The target is an acylphosphatase from Actinomycetes: MISKRVIASGDVQGVYYRDTCRSTAVRHGVRGWVRNLPDGSVEALFEGEPEAVERLVEWAHEGSPAAFVDDVQIFEQEPGGLEGFEVRPTPTPRR

The starting antibody Fv, with heavy (HC) and light (LC) chains each numbered sequentially: VH: EVQLVQSGAEVKKPGASVKVSCKASGYLSEFDYIHWVRQAPGQGLEWIGGISPKRGRKKYRQKFQGRVTMTADTSTSTVYMELSSLRSEDTAVYYCARSKIIFLGGIPVSIIDVWGQGTLVTVSS VL: DVQVTQSPSSLSASVGDRVTITCRSSQSVGLHTVRKPLSWYLHKPGKAPQLLIYEVSNRFSGVPDRFSGSGSGTDFTLTISSLQPEDFATYYCMQVRRKIRTFGQGTKVEIK

The two are predicted to dock like this:
Amino acid sequence: MISKRVIASGDVQGVYYRDTCRSTAVRHGVRGWVRNLPDGSVEALFEGEPEAVERLVEWAHEGSPAAFVDDVQIFEQEPGGLEGFEVRPTPTPRR
Amino acid sequence: EVQLVQSGAEVKKPGASVKVSCKASGYLSEFDYIHWVRQAPGQGLEWIGGISPKRGRKKYRQKFQGRVTMTADTSTSTVYMELSSLRSEDTAVYYCARSKIIFLGGIPVSIIDVWGQGTLVTVSS
Amino acid sequence: DVQVTQSPSSLSASVGDRVTITCRSSQSVGLHTVRKPLSWYLHKPGKAPQLLIYEVSNRFSGVPDRFSGSGSGTDFTLTISSLQPEDFATYYCMQVRRKIRTFGQGTKVEIK
Repeated sequence: MISKRVIASGDVQGVYYRDTCRSTAVRHGVRGWVRNLPDGSVEALFEGEPEAVERLVEWAHEGSPAAFVDDVQIFEQEPGGLEGFEVRPTPTPRR
Repeated sequence: EVQLVQSGAEVKKPGASVKVSCKASGYLSEFDYIHWVRQAPGQGLEWIGGISPKRGRKKYRQKFQGRVTMTADTSTSTVYMELSSLRSEDTAVYYCARSKIIFLGGIPVSIIDVWGQGTLVTVSS
Repeated sequence: DVQVTQSPSSLSASVGDRVTITCRSSQSVGLHTVRKPLSWYLHKPGKAPQLLIYEVSNRFSGVPDRFSGSGSGTDFTLTISSLQPEDFATYYCMQVRRKIRTFGQGTKVEIK
């Protein structure tokens, strides 16, 4: 069980990146979440078996068919025991 | 129903450049990609590269990197492919083709479903 | 770079024959996703290529059900269950990896 957080930058919003991320994660039994960030990037957290998590990180560099991924930052962290895989709302700035 | 209409045949000398146009009957912003594919005499289909007209993003096959430039003019619904430093082996029919996103069981996939009529480029001394 | 090899390079067949064409990719198709971006095209001289099959096995709109596709990983097959006169053409598989499209070298289906 490992946990990795990624931030993908490029043309990654409005191109089904999050939906494709979720479907790919579910296929590999990876838990976590994905969300758009206000700066135009996409952030995701992947938790699961090491090989499965690495498949998602590899996928994140390609993204959905319409996406153009310029960079993927990868941060390792302790697993939080997440269940399922969800699309989360974009964090709002303080009102 | 989208149609792609290409510019006419070209005859060029080695070392020259050629610019082929591909005009769409629809809005380029509704396309995923415009691709360029060629077929030299006696050879198979060879993908050269593509451009996302909405975003201006481009991807070229490595062997053409440095010799090919693709551009899009959304105001005229036209995409261009320019190939420089022409050689005799660049003699081919050049096709443009569009791809679009469709959904298969809720999964977005890209398909190449519409092709231009082809443009013959002949490179000879 | 991904290499895509078709077999056979050419074949002769009669109307009504079952025809099978194989496509082999040097790398697994799909990049660990539910997508399998492997397509088949038909190409006749003087005509633009035509999409037949996308995502391994899905017939494009208007394509007769005598055309079918199958396969996984690196090995894929196009089958024509009963060859018709209009099916004499060159067939190409194509796969996508990291936005790069790679065609097989083609299989010419000729009338016997």

All structures and outcomes here are computer predictions, and none has been measured in the lab.

## Mutant 1: LC H32F

LC H32F, in CDR-L1, leaves predicted binding unchanged, so the starting design remains the template, the best design so far. LC His32 hydrogen-bonds to target Glu58, rests against Arg55 and makes a backbone hydrogen bond to His28. Phenylalanine loses both bonds but lies against Arg55 and Glu58, and this packing may offset the loss.

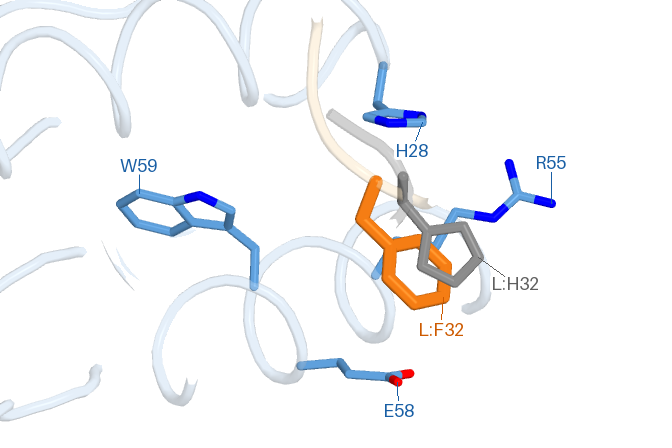
LC H32F, with the old side chain in gray, the new one in orange, and target His28, Arg55, Glu58 and Trp59 in blue. The close-ups each come from a single predicted structure, whose polar contacts are dashed; some don't hold up in repeat predictions, and the text doesn't count them.

## Mutant 2: HC R57M

The CDR-H2 replacement HC R57M ranks worse and is dropped. HC Arg57 forms salt bridges with target Asp11 and Asp70 while packing against Asp11 and Phe68. Methionine preserves the packing but is uncharged, which suggests that the positive charge matters beside these two acids.

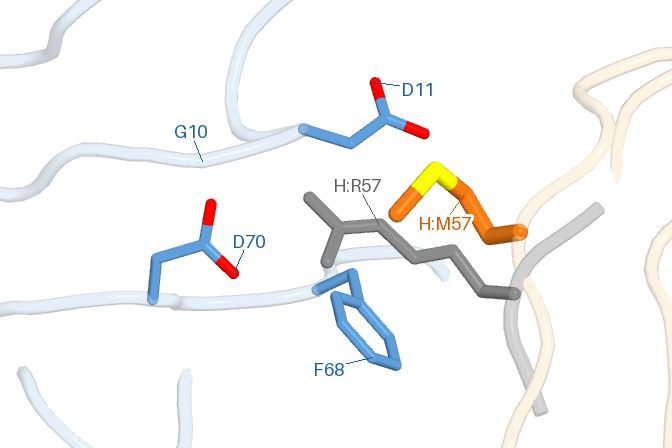
HC R57M beside target Asp11, Phe68 and Asp70.

## Mutant 3: HC R57L

With HC R57L, the modelled interaction gets far weaker, and the template stays. Leucine cannot form salt bridges either, and its shorter, branched side chain may fit less well than methionine. The complex is not placed reliably enough to read contacts, so this explanation is tentative.

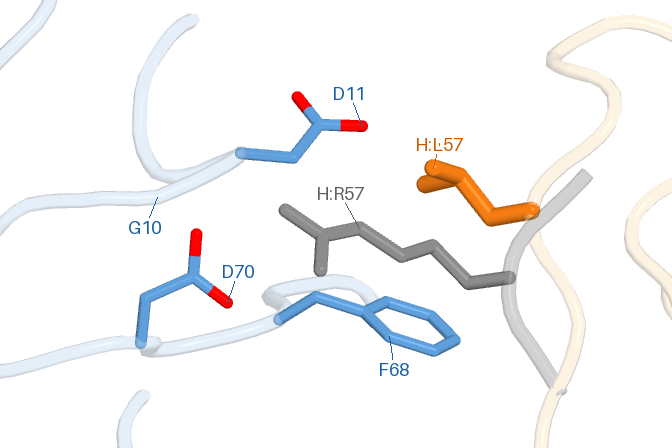
HC R57L with target Asp11, Phe68 and Asp70.

## Mutant 4: LC R35Y

LC R35Y, in CDR-L1, outperforms the template in silico and is carried forward. Arginine forms a salt bridge with target Glu62 and touches Pro65. Tyrosine gives up the bridge, keeps the Pro65 contact and hydrogen-bonds to the backbone of Gly63. An aromatic ring with a polar tip plausibly suits this proline-containing loop. New contacts elsewhere may also contribute: HC Lys59 with target Phe68, HC Ile101 with target Ala66, and LC His32 with target Trp59.

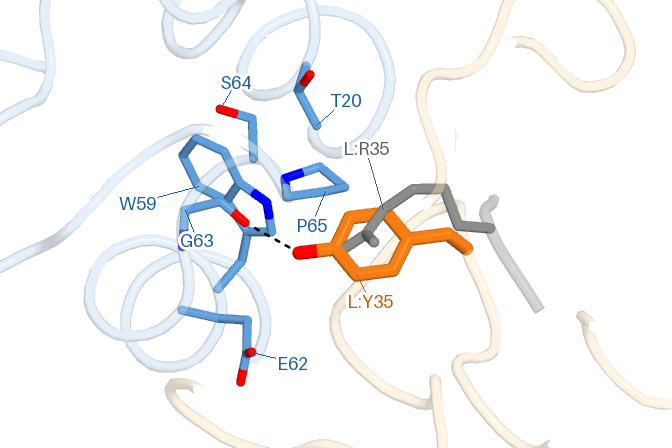
LC R35Y near target Glu62, Gly63, Ser64 and Pro65.

## Mutant 5: LC L31T

The predicted effect of LC L31T, also in CDR-L1, is neutral, and leucine stays. Threonine retains the backbone hydrogen bond to target His28 but loses leucine's packing against Arg55, which therefore seems to count for little.

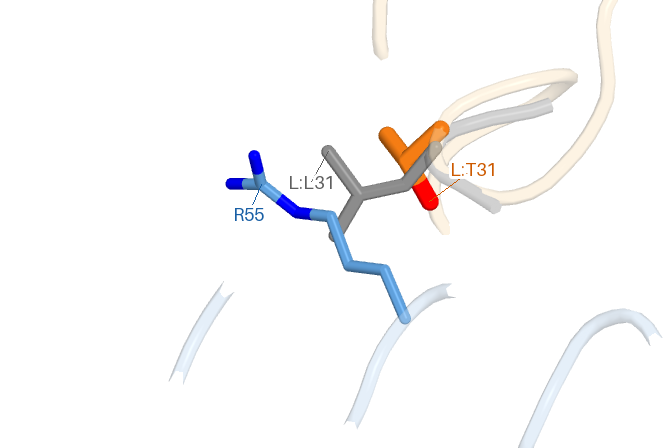
LC L31T next to target Arg55.

## Mutant 6: HC R57E

Predicted binding is greatly reduced by HC R57E, so it is discarded. In the current template, HC Arg57 pairs with target Asp70 and lies against Asp11 and Phe68. Glutamate keeps that packing, but loses the salt bridge and brings a negative charge close to Asp11. Although contacts shift elsewhere too, repulsion in place of attraction is the likeliest cause. All three replacements point to a preference for positive charge here.

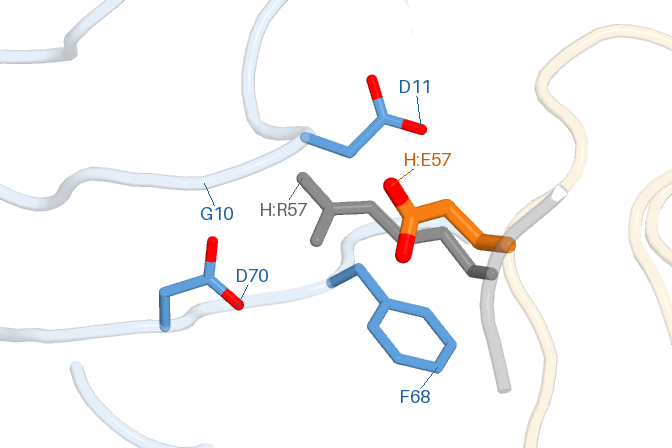
HC R57E alongside target Asp11, Phe68 and Asp70.

## Mutant 7: HC F31L

HC F31L, in CDR-H1, ranks better and gives the new template. Phenylalanine touches only target Ala66, whereas leucine also reaches Val15 and Tyr16. The smaller, nonplanar side chain probably settles more easily into this hydrophobic patch. Among other adjustments, HC Ile101 trades target Pro65 for Tyr16, and LC Lys99 loses its hydrogen bond to the backbone of target Pro65.

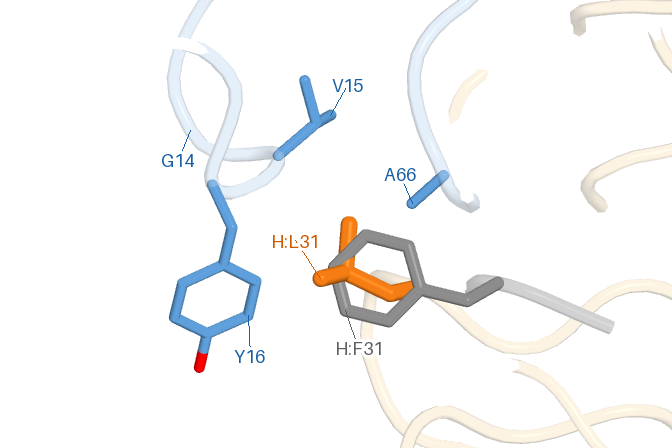
HC F31L among target Gly14, Val15, Tyr16 and Ala66.

## Mutant 8: LC R98H

In CDR-L3, LC R98H ranks about level with the template and is not kept. Arginine rests on target His61 and engages Glu62 through both a salt bridge and a backbone hydrogen bond. Histidine loses the His61 contact, keeps the backbone bond and exchanges the bridge for a hydrogen bond, apparently an adequate substitute.

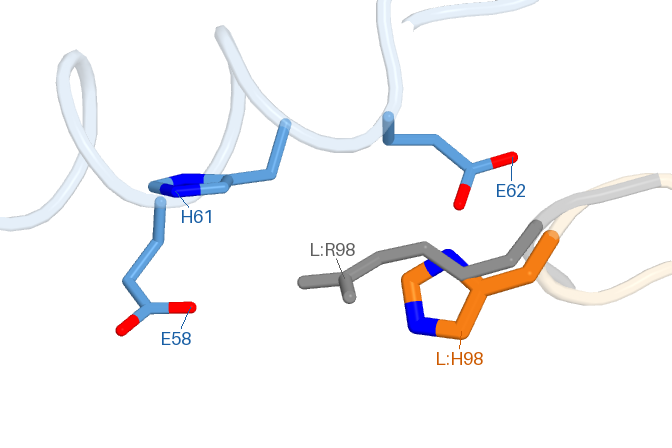
LC R98H with target Glu58, His61 and Glu62.

## Mutant 9: LC R98S

With LC R98S, predicted binding is again unchanged, and arginine stays. Serine bonds to target Glu62 much as histidine does, while LC His32 loses its backbone bond to target His28. Since such different side chains perform alike at LC position 98, their shared backbone bond may matter more than size or charge.

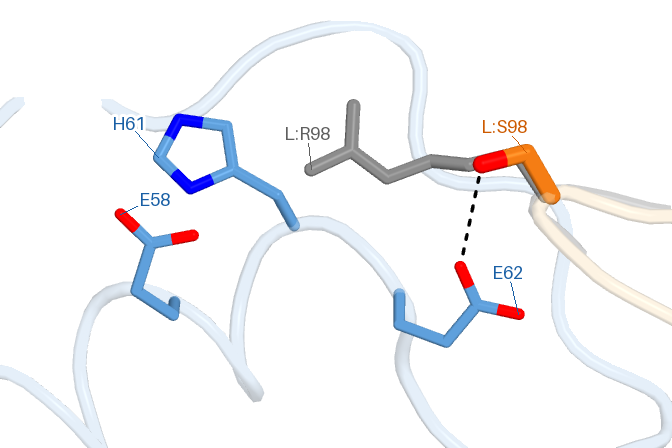
LC R98S beside target Glu58, His61 and Glu62.

## Mutant 10: LC K99Y

LC K99Y, the next position in CDR-L3, performs like the template in silico and is set aside. Lysine hydrogen-bonds to the backbone of target Glu62, Ser64 and Ala67, forms a salt bridge with Glu62, and touches Ala67 and Phe68. Tyrosine retains only the Phe68 contact, while LC Arg98 gains packing against target Glu62. The contacts do not explain why these losses cost so little.

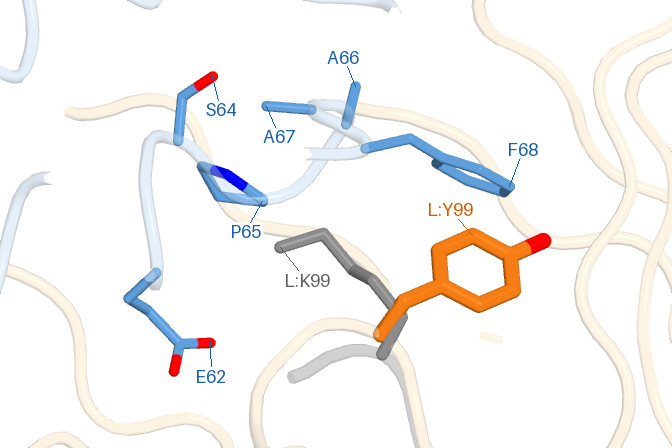
LC K99Y near target Glu62, Ser64, Ala67 and Phe68.

## Mutant 11: LC K99Q

The predicted effect of LC K99Q is positive, and it joins the template. Glutamine gives up lysine's bonds to target Glu62 and Ser64, but hydrogen-bonds to the backbone of Pro65 and Ala67 and still touches Phe68. Elsewhere, HC Ile101 loses contact with target Tyr16. A neutral amide may suit this backbone because it is less costly to remove from water than a charged amine.

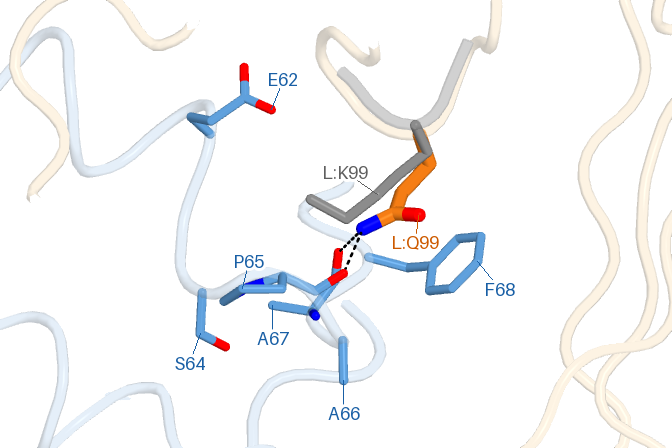
LC K99Q with target Glu62, Pro65, Ala67 and Phe68.

## Mutant 12: LC H32F

LC H32F, now made on the updated template, again ranks about the same, so histidine stays. Both residues make the backbone hydrogen bond to target His28 and lie against Arg55 and Glu58. Phenylalanine adds packing against His28, with no evident benefit.

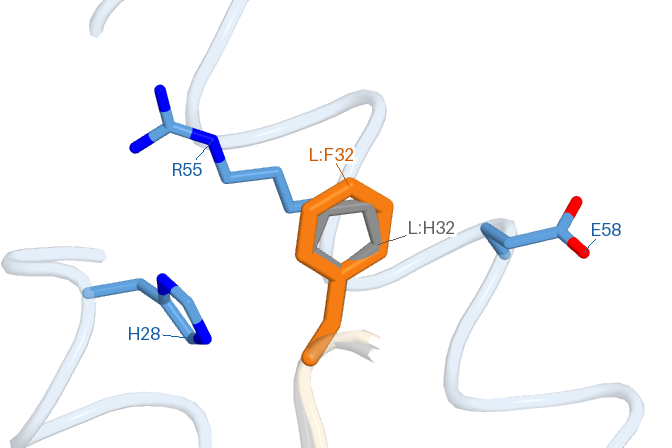
LC H32F alongside target His28, Arg55 and Glu58.

## Mutant 13: LC V34I

The modelled interaction holds steady with LC V34I, in CDR-L1, and the template keeps valine. Valine already sits against Ser23, Thr24 and Arg27 on a target helix. Isoleucine extends this contact to Thr20, so there appears to be room for the extra carbon but little reward.

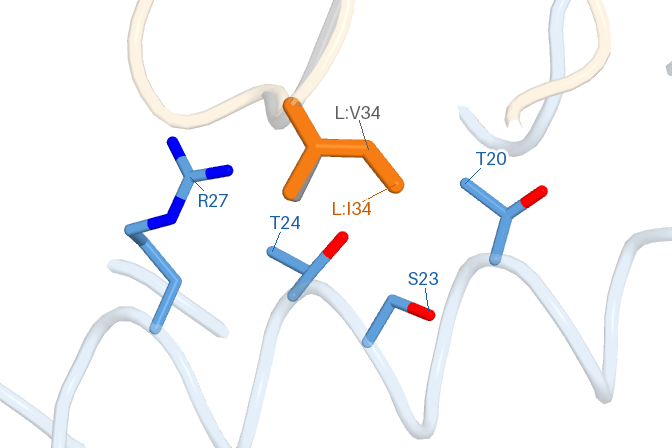
LC V34I beside target Thr20, Ser23, Thr24 and Arg27.

## Mutant 14: HC L31G

HC L31G underperforms in silico, and leucine is retained. Lacking a side chain, glycine loses the packing against target Val15, Tyr16 and Ala66 and makes no lasting contact of its own. HC Arg55 and HC Ile101 gain packing against target Asp11 and Tyr16 respectively, but apparently cannot compensate for the uncovered patch.

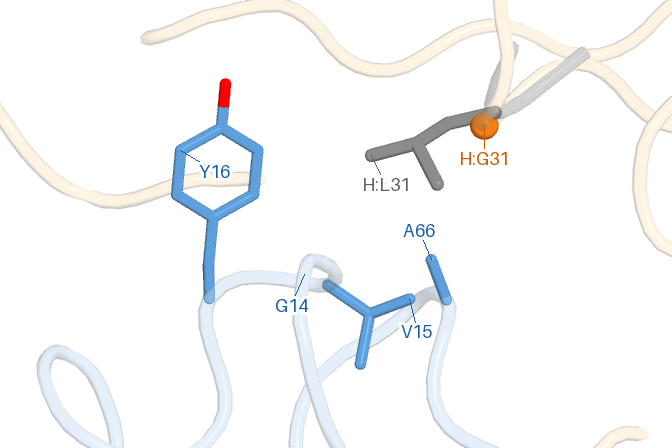
HC L31G among target Gly14, Val15, Tyr16 and Ala66.

## Mutant 15: HC Y33I

HC Y33I, in CDR-H1, has a neutral predicted effect and is not adopted. Isoleucine meets target Phe68 as tyrosine does, suggesting that the ring is dispensable. Nearby changes may cancel out: HC Lys59 loses target Phe68, while HC Arg57 and HC Ile101 gain packing against target Asp11 and Pro65 respectively.

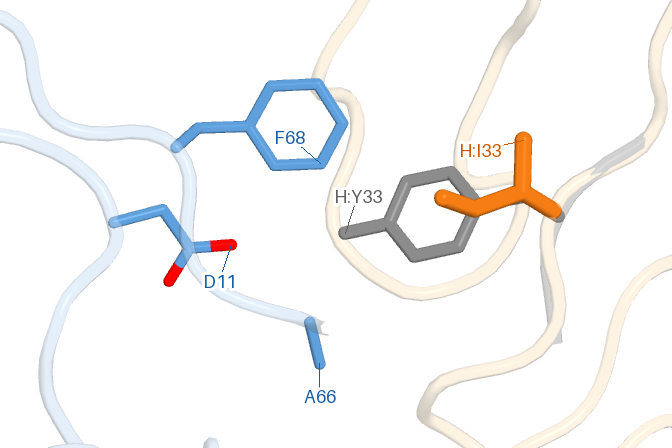
HC Y33I near target Asp11, Ala66 and Phe68.

## The final design

The best design overall is mutant 11, which carries HC F31L + LC R35Y + LC K99Q. It ranks far better than the start, and its interface is predicted with confidence.

Its sequence: VH: EVQLVQSGAEVKKPGASVKVSCKASGYLSELDYIHWVRQAPGQGLEWIGGISPKRGRKKYRQKFQGRVTMTADTSTSTVYMELSSLRSEDTAVYYCARSKIIFLGGIPVSIIDVWGQGTLVTVSS VL: DVQVTQSPSSLSASVGDRVTITCRSSQSVGLHTVYKPLSWYLHKPGKAPQLLIYEVSNRFSGVPDRFSGSGSGTDFTLTISSLQPEDFATYYCMQVRRQIRTFGQGTKVEIK

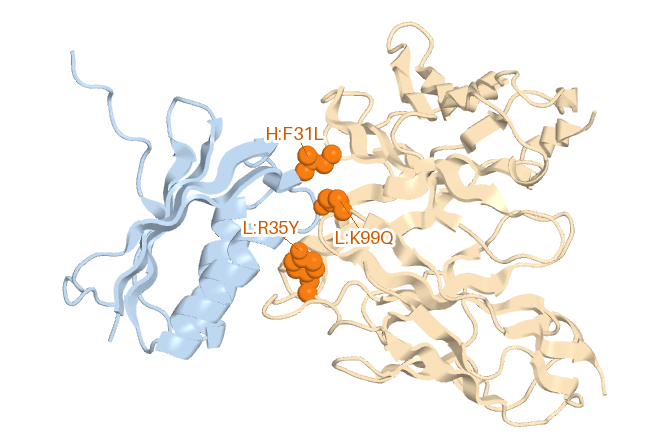
The final complex, with the target in pale blue, the binder in pale orange, and the side chains that differ from the start as orange spheres.

## What this target wants

The predictions favor a binder that combines packing with hydrogen bonds to the backbone of the target loop from Gly63 to Ala67. Tyrosine at LC 35 and glutamine at LC 99 do this, and each outranks a basic residue that forms a salt bridge with target Glu62. The hydrophobic patch of target Val15, Tyr16 and Ala66 favors a medium-sized aliphatic side chain at HC 31, where leucine ranks above both phenylalanine and glycine. Beside target Asp11 and Asp70, the preference is for positive charge, supplied by HC Arg57.

Other positions look permissive. HC 33 accepts tyrosine or isoleucine against target Phe68, LC 34 accepts valine or isoleucine, and LC 31, 32 and 98 tolerate the replacements tried. The final model also has HC Phe103 and Pro108 against target Tyr16, HC Arg55 paired with target Asp11, and LC Arg97 paired with target Glu58, though no mutant tests their importance.

The predictions argue against neutralizing or reversing the charge at HC 57 and against removing the side chain at HC 31. They also favor judging each salt bridge in its setting: those to target Glu62 can be traded away, whereas predicted binding falls with every replacement tried for HC Arg57.